# Designing a nanobody against a Drosophila DNA repair methyltransferase

The target is methylated-DNA--protein-cysteine methyltransferase from Drosophila, an enzyme that repairs DNA by transferring a stray methyl group to one of its own cysteines.

Target sequence, which may cover just one domain: MWFTRNLSISINVLQNLPKSMHYGFIDSQFGRILLGVSAPGDDGNPGFIYLLYFVQKDDSTSIAKIGEHWPKVKLQEDDILIDKWRQKLFSEDKENHQIIEVAVHGTEFQVKVWKALTKVETGCTCSYAQLAEMVERPKAVRAVATTVGRNEVSILIPCHRIVSQNGQLKYGWGGQLKKQLLDFEANLG

Starting nanobody sequence: QVQLVESGGGSVQAGGSLRLSCAASGSVDNIVILGWFRQAPGKEREGVAALNTIVDTTYYADSVKGRFTVSLDNAKNTVYLQMNSLKPEDTALYYCAAGLMAKRGLLLPSRYDYWGQGTQVTVSA

Backbone model:
Amino acid sequence: MWFTRNLSISINVLQNLPKSMHYGFIDSQFGRILLGVSAPGDDGNPGFIYLLYFVQKDDSTSIAKIGEHWPKVKLQEDDILIDKWRQKLFSEDKENHQIIEVAVHGTEFQVKVWKALTKVETGCTCSYAQLAEMVERPKAVRAVATTVGRNEVSILIPCHRIVSQNGQLKYGWGGQLKKQLLDFEANLG
Amino acid sequence: QVQLVESGGGSVQAGGSLRLSCAASGSVDNIVILGWFRQAPGKEREGVAALNTIVDTTYYADSVKGRFTVSLDNAKNTVYLQMNSLKPEDTALYYCAAGLMAKRGLLLPSRYDYWGQGTQVTVSA
């Protein structure tokens, strides 16, 4: 099971880090995923996704990584909420266009880079230099690359689609996984 | 697979105003740049105005600066061209265009991947 193709990603900019985060795990064909989301609202709003990590060693190590990037956030395990998100994200309903709200915290430049990432279509790749051109900062390729690597929301902000011109596959979750994701996306048609 | 449909063209006397609209549909989430172009009879298609949707910057041909304004309504996926102080030399078929990448030279037709059918603007003396 994997993410449906009928997702549109809406990036929301956080002015302050959230005080709480609900989290849980999802098993997928490319590995186990840790999903961190906003607390449930009282009006039925779906909320925000704050993070999407691949589990590399075990669940507890992945939870500890949240503390490194999201200090002082109160974490609550919430299997029921995360399963509702899984159903939405992995939905096979071809007729319903889903808007997924993602929340990010960063500088204006970082936010523009993450927004530019969402423009790289499934099955396509682009270089770091091309990404720098998209945000009208063609001389800032290194800052762009650093920003791409600081993406907290894997897949939905598709940093795996950015490749270096020398063919190296660097990815925070491993170059082999990046290759598998790119090969899979290329064959979706 | 982006479709672009222009509207709002027509005839107006010199000094008048028109507002063109371009509704985008299909795979609109991947659009990076939006542009307005025009082609008068016997002339080549030329860039009029453009917008980079990621960084919200706008670009204008020198012949229209101060008179034309491009804007985007993200909720409606519609780009507008407000044309004020129209001159007979603005008479042309106006096209909306969308591109999936941004490079320098957003007023060049070669930057754009999708094109509308055009709407006629006629400015009488």
């Amino acid at each position: 099971m994997w993410f449906t193709r009928n997702l549109s990603i809406s990036i929301n900019v956080l002015q302050n880090l959230p005080k709480s985060m609900h989290y849980g795990f999802i098993d997928s064909q490319f590995g186990r995923i840790l999903l961190g989301v906003s607390a449930p609202g009282d009006d039925g709003n779906p909320g925000f996704i704050y993070l999407l990590y691949f589990v590399q060693k075990d669940d507890s190590t992945s939870i500890a990584k949240i503390g490194e990037h999201w200090p002082k956030v109160k974490l609550q395990e919430d299997d029921i909420l995360i399963d509702k998100w899984r159903q939405k994200l992995f939905s096979e309903d071809k007729e319903n266009h889903q808007i997924i709200e993602v929340a990010v915290h960063g500088t204006e430049f970082q936010v523009k880079v993450w927004k530019a990432l969402t423009k790289v279509e499934t099955g396509c790749t682009c270089s770091y230099a091309q990404l720098a051109e998209m945000v009208e900062r063609p001389k800032a390729v290194r800052a762009v690359a650093t920003t791409v690597g600081r993406n907290e929301v894997s897949i939905l902000i598709p940093c795996h689609r950015i490749v270096s011109q020398n063919g190296q596959l660097k990815y925070g979750w491993g170059g082999q996984l990046k290759k598998q994701l790119l090969d899979f996306e290329a064959n979706l048609g | 697979q982006v479709q672009l449909v222009e509207s709002g063209g027509g005839s107006v006397q010199a000094g008048g105003s028109l507002r063109l609209s371009c509704a985008a549909s299909g795979s609109v989430d991947n659009i990076v740049i939006l542009g307005w172009f025009r082609q008068a009879p016997g002339k080549e298609r030329e860039g009029v105005a453009a917008l980079n949707t990621i960084v919200d910057t706008t670009y204008y041909a020198d012949s229209v600066k101060g008179r034309f304004t491009v804007s985007l309504d993200n909720a409606k996926n519609t780009v507008y061209l407000q044309m004020n102080s129209l001159k007979p030399e603005d008479t042309a078929l106006y096209y909306c265009a969308a591109g999936l990448m941004a490079k320098r030279g957003l007023l060049l037709p070669s930057r754009y991947d999708y094109w509308g059918q055009g709407t006629q603007v006629t400015v009488s003396a």

The site is largely helical. It includes a stretch of the target bearing Lys112, Ala116 and Lys119 and another bearing Gln130, Met134 and Val135, with Glu121 and Glu136 in adjoining loops and Ser8 on a strand. The starting nanobody meets it with all three of its binding loops, CDR1, CDR2 and CDR3. Residues are numbered sequentially along each chain, rather than by an antibody scheme.

Every structure and binding effect here is a computer prediction, not a measurement. Each variant is made from the running best and compared with it.

## Variant 1: isoleucine 54 to valine

The binder's Ile54, in CDR2, rests against the target's Lys112, Ala116, Lys119 and Met134. With valine in its place, the modelled interaction gets stronger, and this variant becomes the running best.

Val54 touches only Ala116 and Lys119, and the binder's Asp29 loses a backbone hydrogen bond to Lys119. These losses do not explain the gain. Valine keeps isoleucine's branched, nonpolar shape with one carbon fewer, so it may simply fit more comfortably.

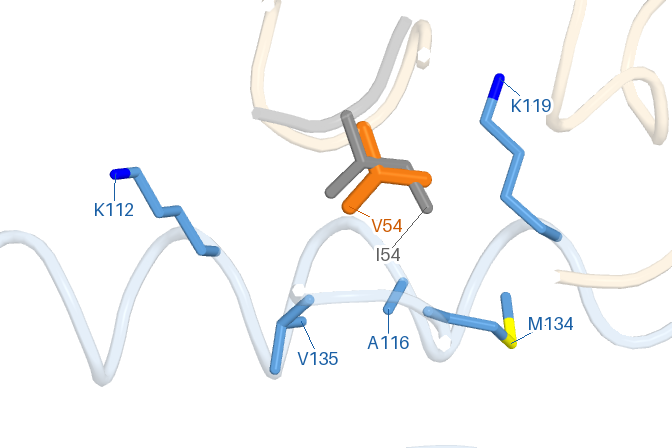
Isoleucine 54 to valine, with the old side chain in gray, the new one in orange, and target residues Lys112, Ala116, Lys119, Met134 and Val135 in blue. In every panel, a dashed line is a polar contact in that particular model; some don't hold up in repeat predictions, and the text doesn't count them.

## Variant 2: valine 54 to serine and threonine 57 to histidine

In CDR2, Val54 contacts the target's Ala116 and Lys119, while Thr57 lies against Glu136 and hydrogen-bonds to it. When both are replaced, predicted affinity falls sharply, so neither mutation is kept.

The complex cannot be modelled reliably, leaving no new contacts to read. Serine gives up nonpolar surface, and histidine may be too bulky to reproduce threonine's bond. Either could be responsible.

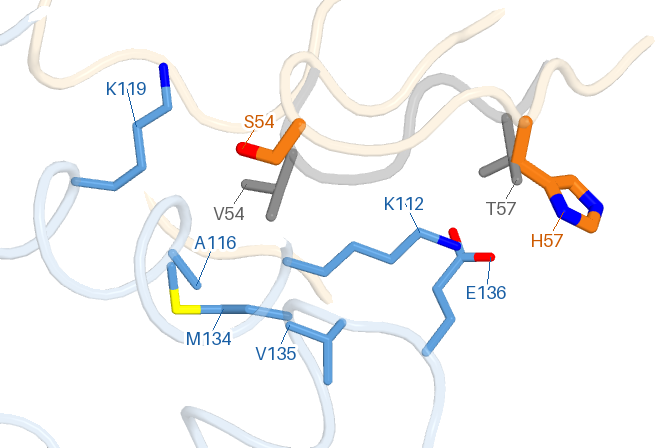
Valine 54 to serine and threonine 57 to histidine, overlaid on the earlier design's pose near the target's Ala116, Lys119 and Glu136.

## Variant 3: valine 55 to glutamine and arginine 104 to isoleucine

The binder's Val55 nestles against the target's Lys112, Val135 and Glu136, whereas Arg104 in CDR3 only grazes Glu133 and Pro138. This pair is computed to be highly unfavorable and is dropped.

No trustworthy binding arrangement emerges. Glutamine may suit valine's compact niche poorly, but losing arginine's positive charge near Glu133 could also matter.

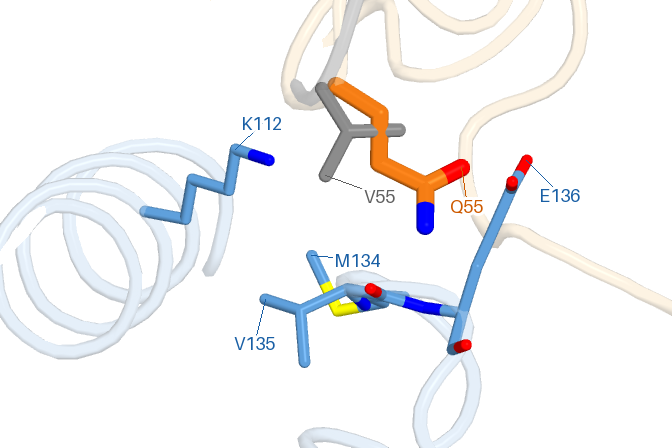
Valine 55 to glutamine, superimposed on the earlier pose beside the target's Lys112, Met134, Val135 and Glu136.

## Variant 4: valine 55 to leucine and tyrosine 59 to histidine

Val55, with its contacts to the target's Lys112, Val135 and Glu136, now changes along with Tyr59, a CDR2 hydrogen-bond partner of Glu136. Predicted binding is greatly reduced, and the running best stands.

The nanobody's placement becomes uncertain. Leucine is nonpolar but longer than valine and branched farther out, so shape may count here. Alternatively, histidine may fall short of where tyrosine's hydroxyl meets Glu136.

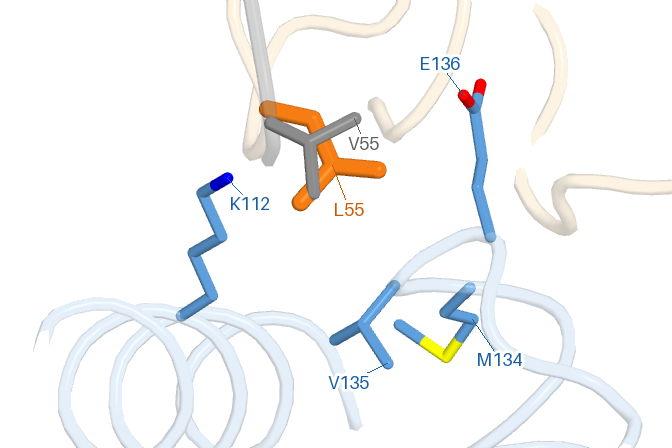
Valine 55 to leucine, shown on the earlier pose with the target's Lys112, Met134, Val135 and Glu136.

## Variant 5: asparagine 30 to aspartate and valine 55 to glutamate

In CDR1, Asn30 hydrogen-bonds to the backbone of the target's Lys119 and touches Glu121. In CDR2, Val55 sits by Lys112, Val135 and Glu136. Making both acidic is expected to hurt badly, and the variant is set aside.

The prediction settles on no dependable complex. Each mutation would bring a negative charge near a target glutamate, and aspartate also lacks asparagine's side-chain hydrogen-bond donor. Their separate effects are unknown.

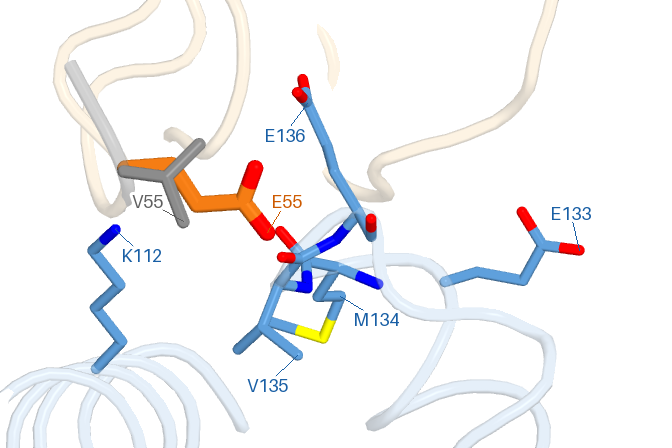
Valine 55 to glutamate, placed on the earlier pose near the target's Lys112, Val135 and Glu136.

## Variant 6: asparagine 52 to proline and arginine 104 to glutamine

The binder's Asn52, in CDR2, hydrogen-bonds to both the backbone of the target's Met134 and Glu136, which it also rests against. Arg104 brushes Glu133 and Pro138. With the two mutations, the modelled interaction gets much weaker, and both are discarded.

There is no credible structure to inspect. Proline cannot donate hydrogen bonds and restricts the backbone, making it a plausible cause, although the loss of Arg104 may contribute.

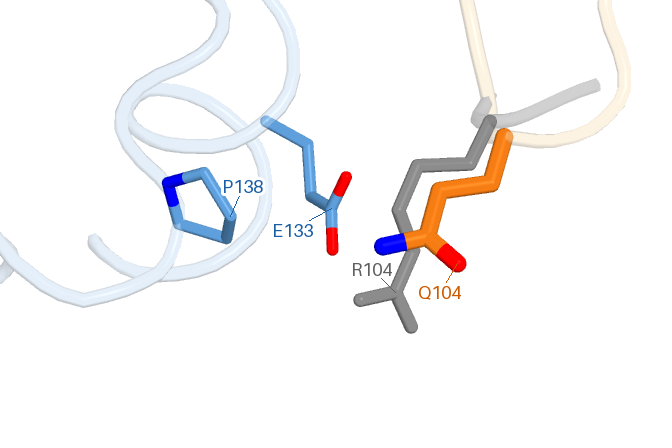
Arginine 104 to glutamine, overlaid on the earlier pose beside the target's Glu133 and Pro138.

## Variant 7: valine 55 to lysine and tyrosine 59 to arginine

Both binder residues meet the target's Glu136: Tyr59 through a hydrogen bond, and Val55 through close contact that extends to Lys112 and Val135. Predicted affinity falls steeply for the doubly basic variant, which is not carried forward.

Its position on the target is unresolved. Positive charges might seem attractive beside Glu136, but these long chains may not fit, and Lys55 would also approach the target's Lys112. Every replacement of Val55 so far has had a companion mutation, so a need for valine remains an inference.

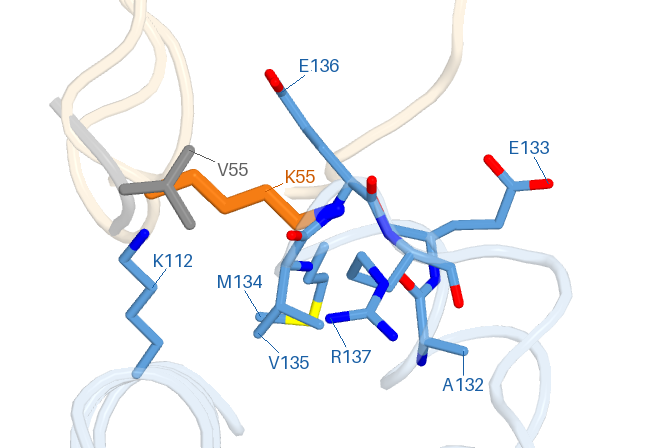
Valine 55 to lysine, superimposed on the earlier pose among target residues including Lys112, Val135, Glu136 and Arg137.

## Variant 8: valine 32 to glutamate

In the running best, Val32 of CDR1 lies against the target's Lys119 and Met134. Glutamate here is computed to be strongly unfavorable, so valine stays.

This mutation alone is enough to leave the docking in doubt. Although glutamate could in principle pair with Lys119, the position probably needs nonpolar contact with methionine and lysine's hydrocarbon stem. Burying a charge there would be costly.

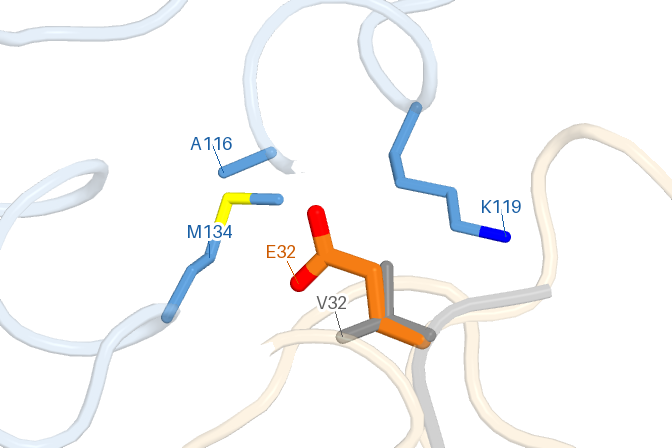
Valine 32 to glutamate, shown on the earlier pose with the target's Ala116, Lys119 and Met134.

## Variant 9: aspartate 29 to glutamine and asparagine 30 to histidine

The binder's Asp29 hydrogen-bonds to the target's Ser8, while Asn30 bonds to the Lys119 backbone and touches Glu121. Predicted binding is improved by the pair, and both mutations join the running best.

Gln29 gives up the hydrogen bond and only skims Ser8 and Lys119. His30 keeps the backbone bond and leans against Lys119 as well as Glu121. The ring's broader contact may help, as may removing a negative charge from a loop near Glu121, but the credit cannot be divided.

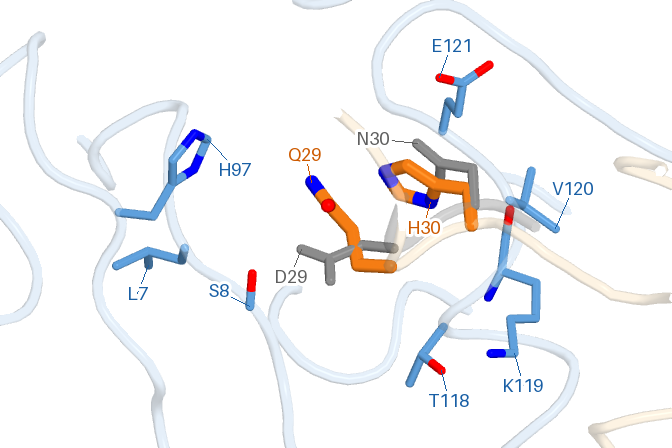
Aspartate 29 to glutamine and asparagine 30 to histidine, with target residues including Ser8, Thr118, Lys119 and Glu121.

## Variant 10: histidine 30 to serine

His30 of the binder bonds to the target's Lys119 backbone and contacts Lys119 and Glu121. With serine, predicted binding is essentially unchanged, and the running best retains histidine.

Ser30 touches Glu121 and hydrogen-bonds to it instead. Elsewhere, the binder's Thr57 and Tyr59 lose their snug contact with Glu136. The new bond may offset the losses, suggesting that position 30 accepts different hydrogen-bond donors and does not require a ring.

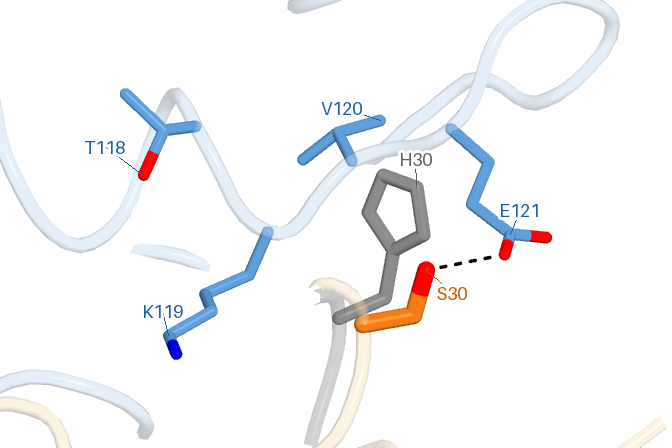
Histidine 30 to serine, beside the target's Thr118, Lys119, Val120 and Glu121.

## Variant 11: alanine 102 to isoleucine

Ala102 in CDR3 touches the target's Met134. When it grows to isoleucine, the modelled interaction gets weaker, so alanine is retained.

Ile102 reaches Glu133 as well as Met134, and the binder's His30 gains a hydrogen bond to the Thr118 backbone, while Tyr59 no longer lies closely against Glu136. The added contacts bring no net benefit, perhaps because the bulkier group crowds Glu133 or shifts the nanobody.

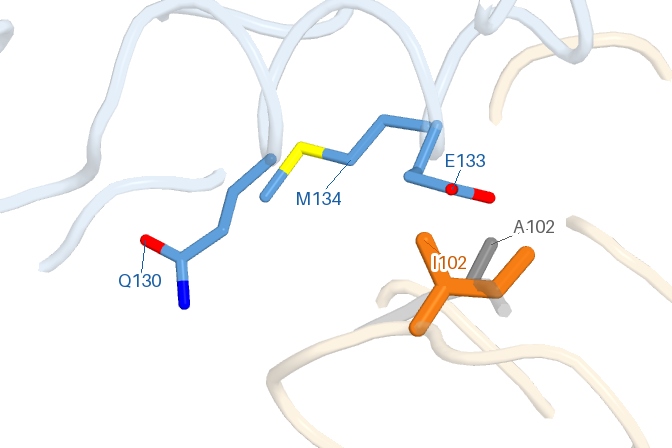
Alanine 102 to isoleucine, near the target's Gln130, Glu133 and Met134.

## Variant 12: threonine 57 to valine and tyrosine 59 to lysine

The binder's Thr57 and Tyr59 both flank the target's Glu136 and hydrogen-bond to it. Replacing them is expected to hurt severely, and the running best is left as it is.

No convincing complex is predicted. Valine resembles threonine in shape but lacks its hydroxyl, and flexible lysine may be a poor substitute for a firmly placed tyrosine. Disturbing two partners of Glu136 at once is a likely explanation.

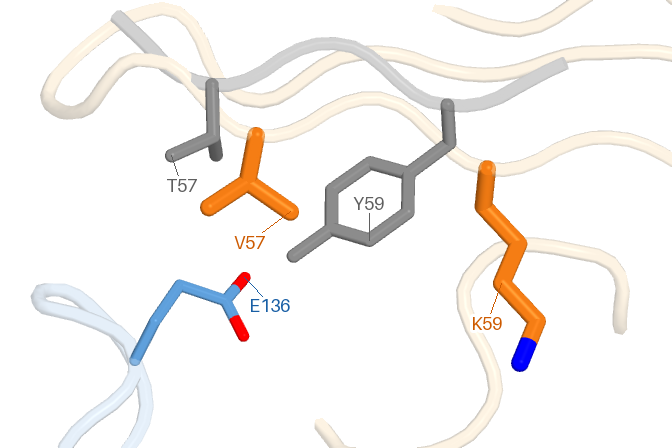
Threonine 57 to valine and tyrosine 59 to lysine, with the target's Glu136.

## Variant 13: threonine 57 to asparagine and leucine 106 to tyrosine

Thr57 touches and hydrogen-bonds to the target's Glu136, whereas Leu106 in CDR3 makes no lasting contact with the target. Predicted affinity rises, making this variant the running best.

Asn57 preserves threonine's interactions, and Tyr106 adds its own hydrogen bond and close contact with Glu136. That glutamate now has four neutral partners in the binder: Asn52, Asn57, Tyr59 and Tyr106. The extra partner could explain the gain, though asparagine may share in it.

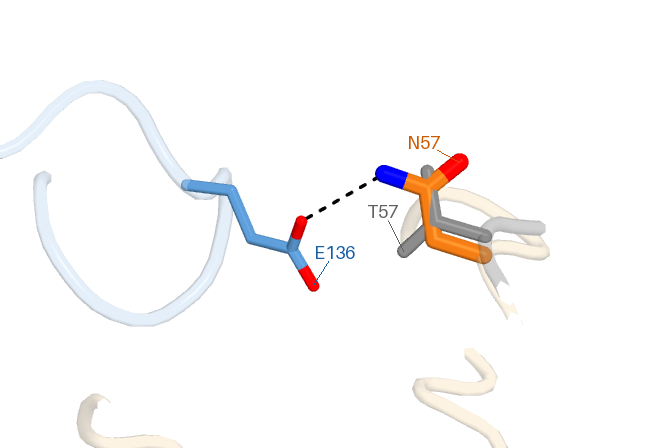
Threonine 57 to asparagine, next to the target's Glu136.

## Variant 14: serine 27 to asparagine

Ser27 in CDR1 has no persistent contact with the target. The mutation is computed to be roughly neutral and is not adopted.

Asn27 also stays clear of the target, so exchanging one small polar residue for another probably alters little.

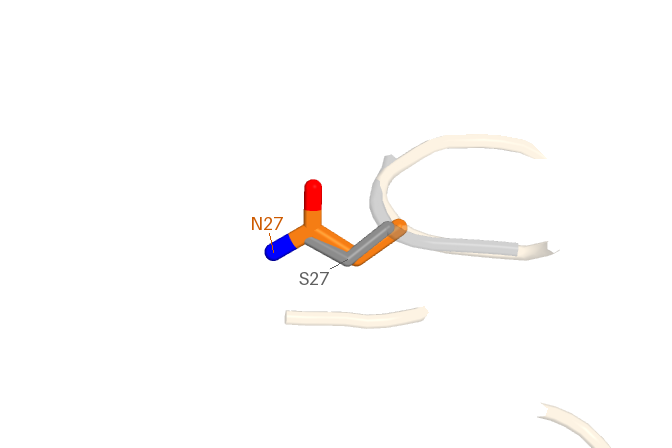
Serine 27 to asparagine, with no target residue near enough to be drawn.

## Variant 15: glycine 105 to aspartate

Gly105 in CDR3 does not consistently touch the target. With aspartate there, predicted binding is improved, and the mutation enters the running best.

Asp105 makes no stable contact either. The binder's His30 gains a hydrogen bond to the target's Thr118 backbone, but that bond also appears in variant 11, where predicted affinity falls. The contacts therefore offer no clear explanation. Replacing flexible glycine might steady the loop beside Tyr106.

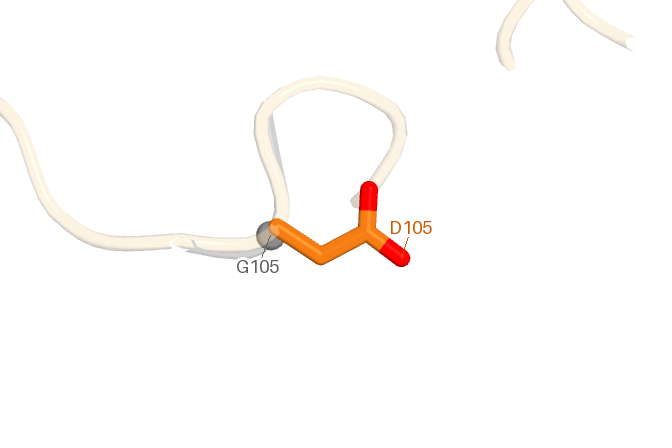
Glycine 105 to aspartate, with no target residue within drawing range.

## Variant 16: tyrosine 106 to lysine

The binder's Tyr106 rests against the target's Glu136 and hydrogen-bonds to it. With lysine, the modelled interaction gets far weaker, so tyrosine remains.

Lys106 still touches Glu136 and even forms a salt bridge with it. That pairing apparently cannot replace the rigid ring and hydroxyl, perhaps because lysine pays more to shed water and hold still. This single mutation supports the value of Tyr106 in this design.

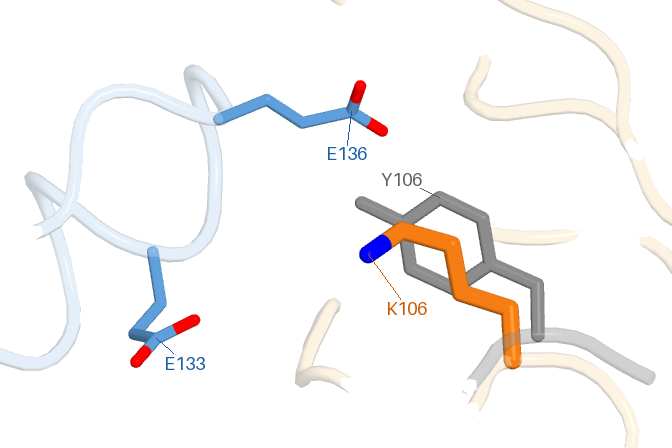
Tyrosine 106 to lysine, with the target's Glu133 and Glu136.

## The overall best design

Variant 15 is the overall best, with predicted binding far better than at the start and a confidently modelled interface. It carries aspartate 29 to glutamine, asparagine 30 to histidine, isoleucine 54 to valine, threonine 57 to asparagine, glycine 105 to aspartate and leucine 106 to tyrosine.

Final sequence: QVQLVESGGGSVQAGGSLRLSCAASGSVQHIVILGWFRQAPGKEREGVAALNTVVDNTYYADSVKGRFTVSLDNAKNTVYLQMNSLKPEDTALYYCAAGLMAKRDYLLPSRYDYWGQGTQVTVSA

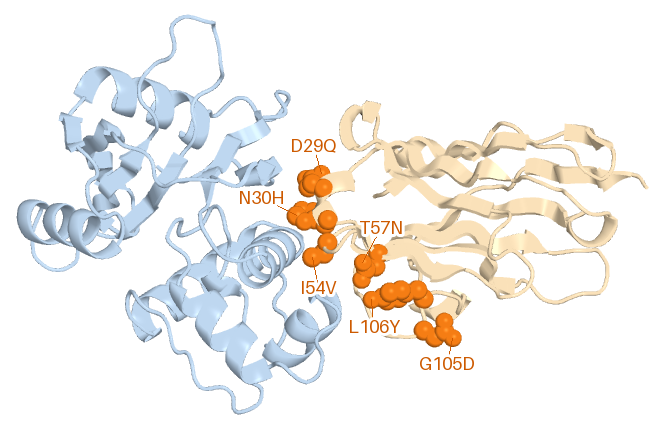
The whole final complex, with the target in pale blue, the binder in pale orange and the side chains that differ from the start as orange spheres.

## What this target wants from a binder

The predictions favor neutral hydrogen-bond donors around the target's Glu136, supplied by the binder's Asn52, Asn57, Tyr59 and Tyr106. Asn52 also bonds to the Met134 backbone. At the target's Thr118, Lys119 and Glu121, they favor a donor at binder position 30, with histidine and serine about equal, alongside the backbone bond from Ile31 to Lys119.

The nonpolar contacts appear best served by compact side chains: the binder's Val32 against Lys119 and Met134, Val54 against Ala116 and Lys119, Val55 against Lys112, Val135 and Glu136, and Ala102 against Met134. Met101 also covers Gln130 and Met134, but its alternatives are untested. Away from the target, aspartate is favored over glycine at binder position 105.

The clearest things to avoid, according to the predictions, are glutamate at binder position 32, a bulky isoleucine at 102 and lysine at 106. Replacing Asn52, Val55, Tyr59 or Arg104 also looks risky, although that evidence comes only from paired mutations. Despite the many charges at this site, the predictions favor close fit and well-placed hydrogen bonds over simply adding an opposite charge.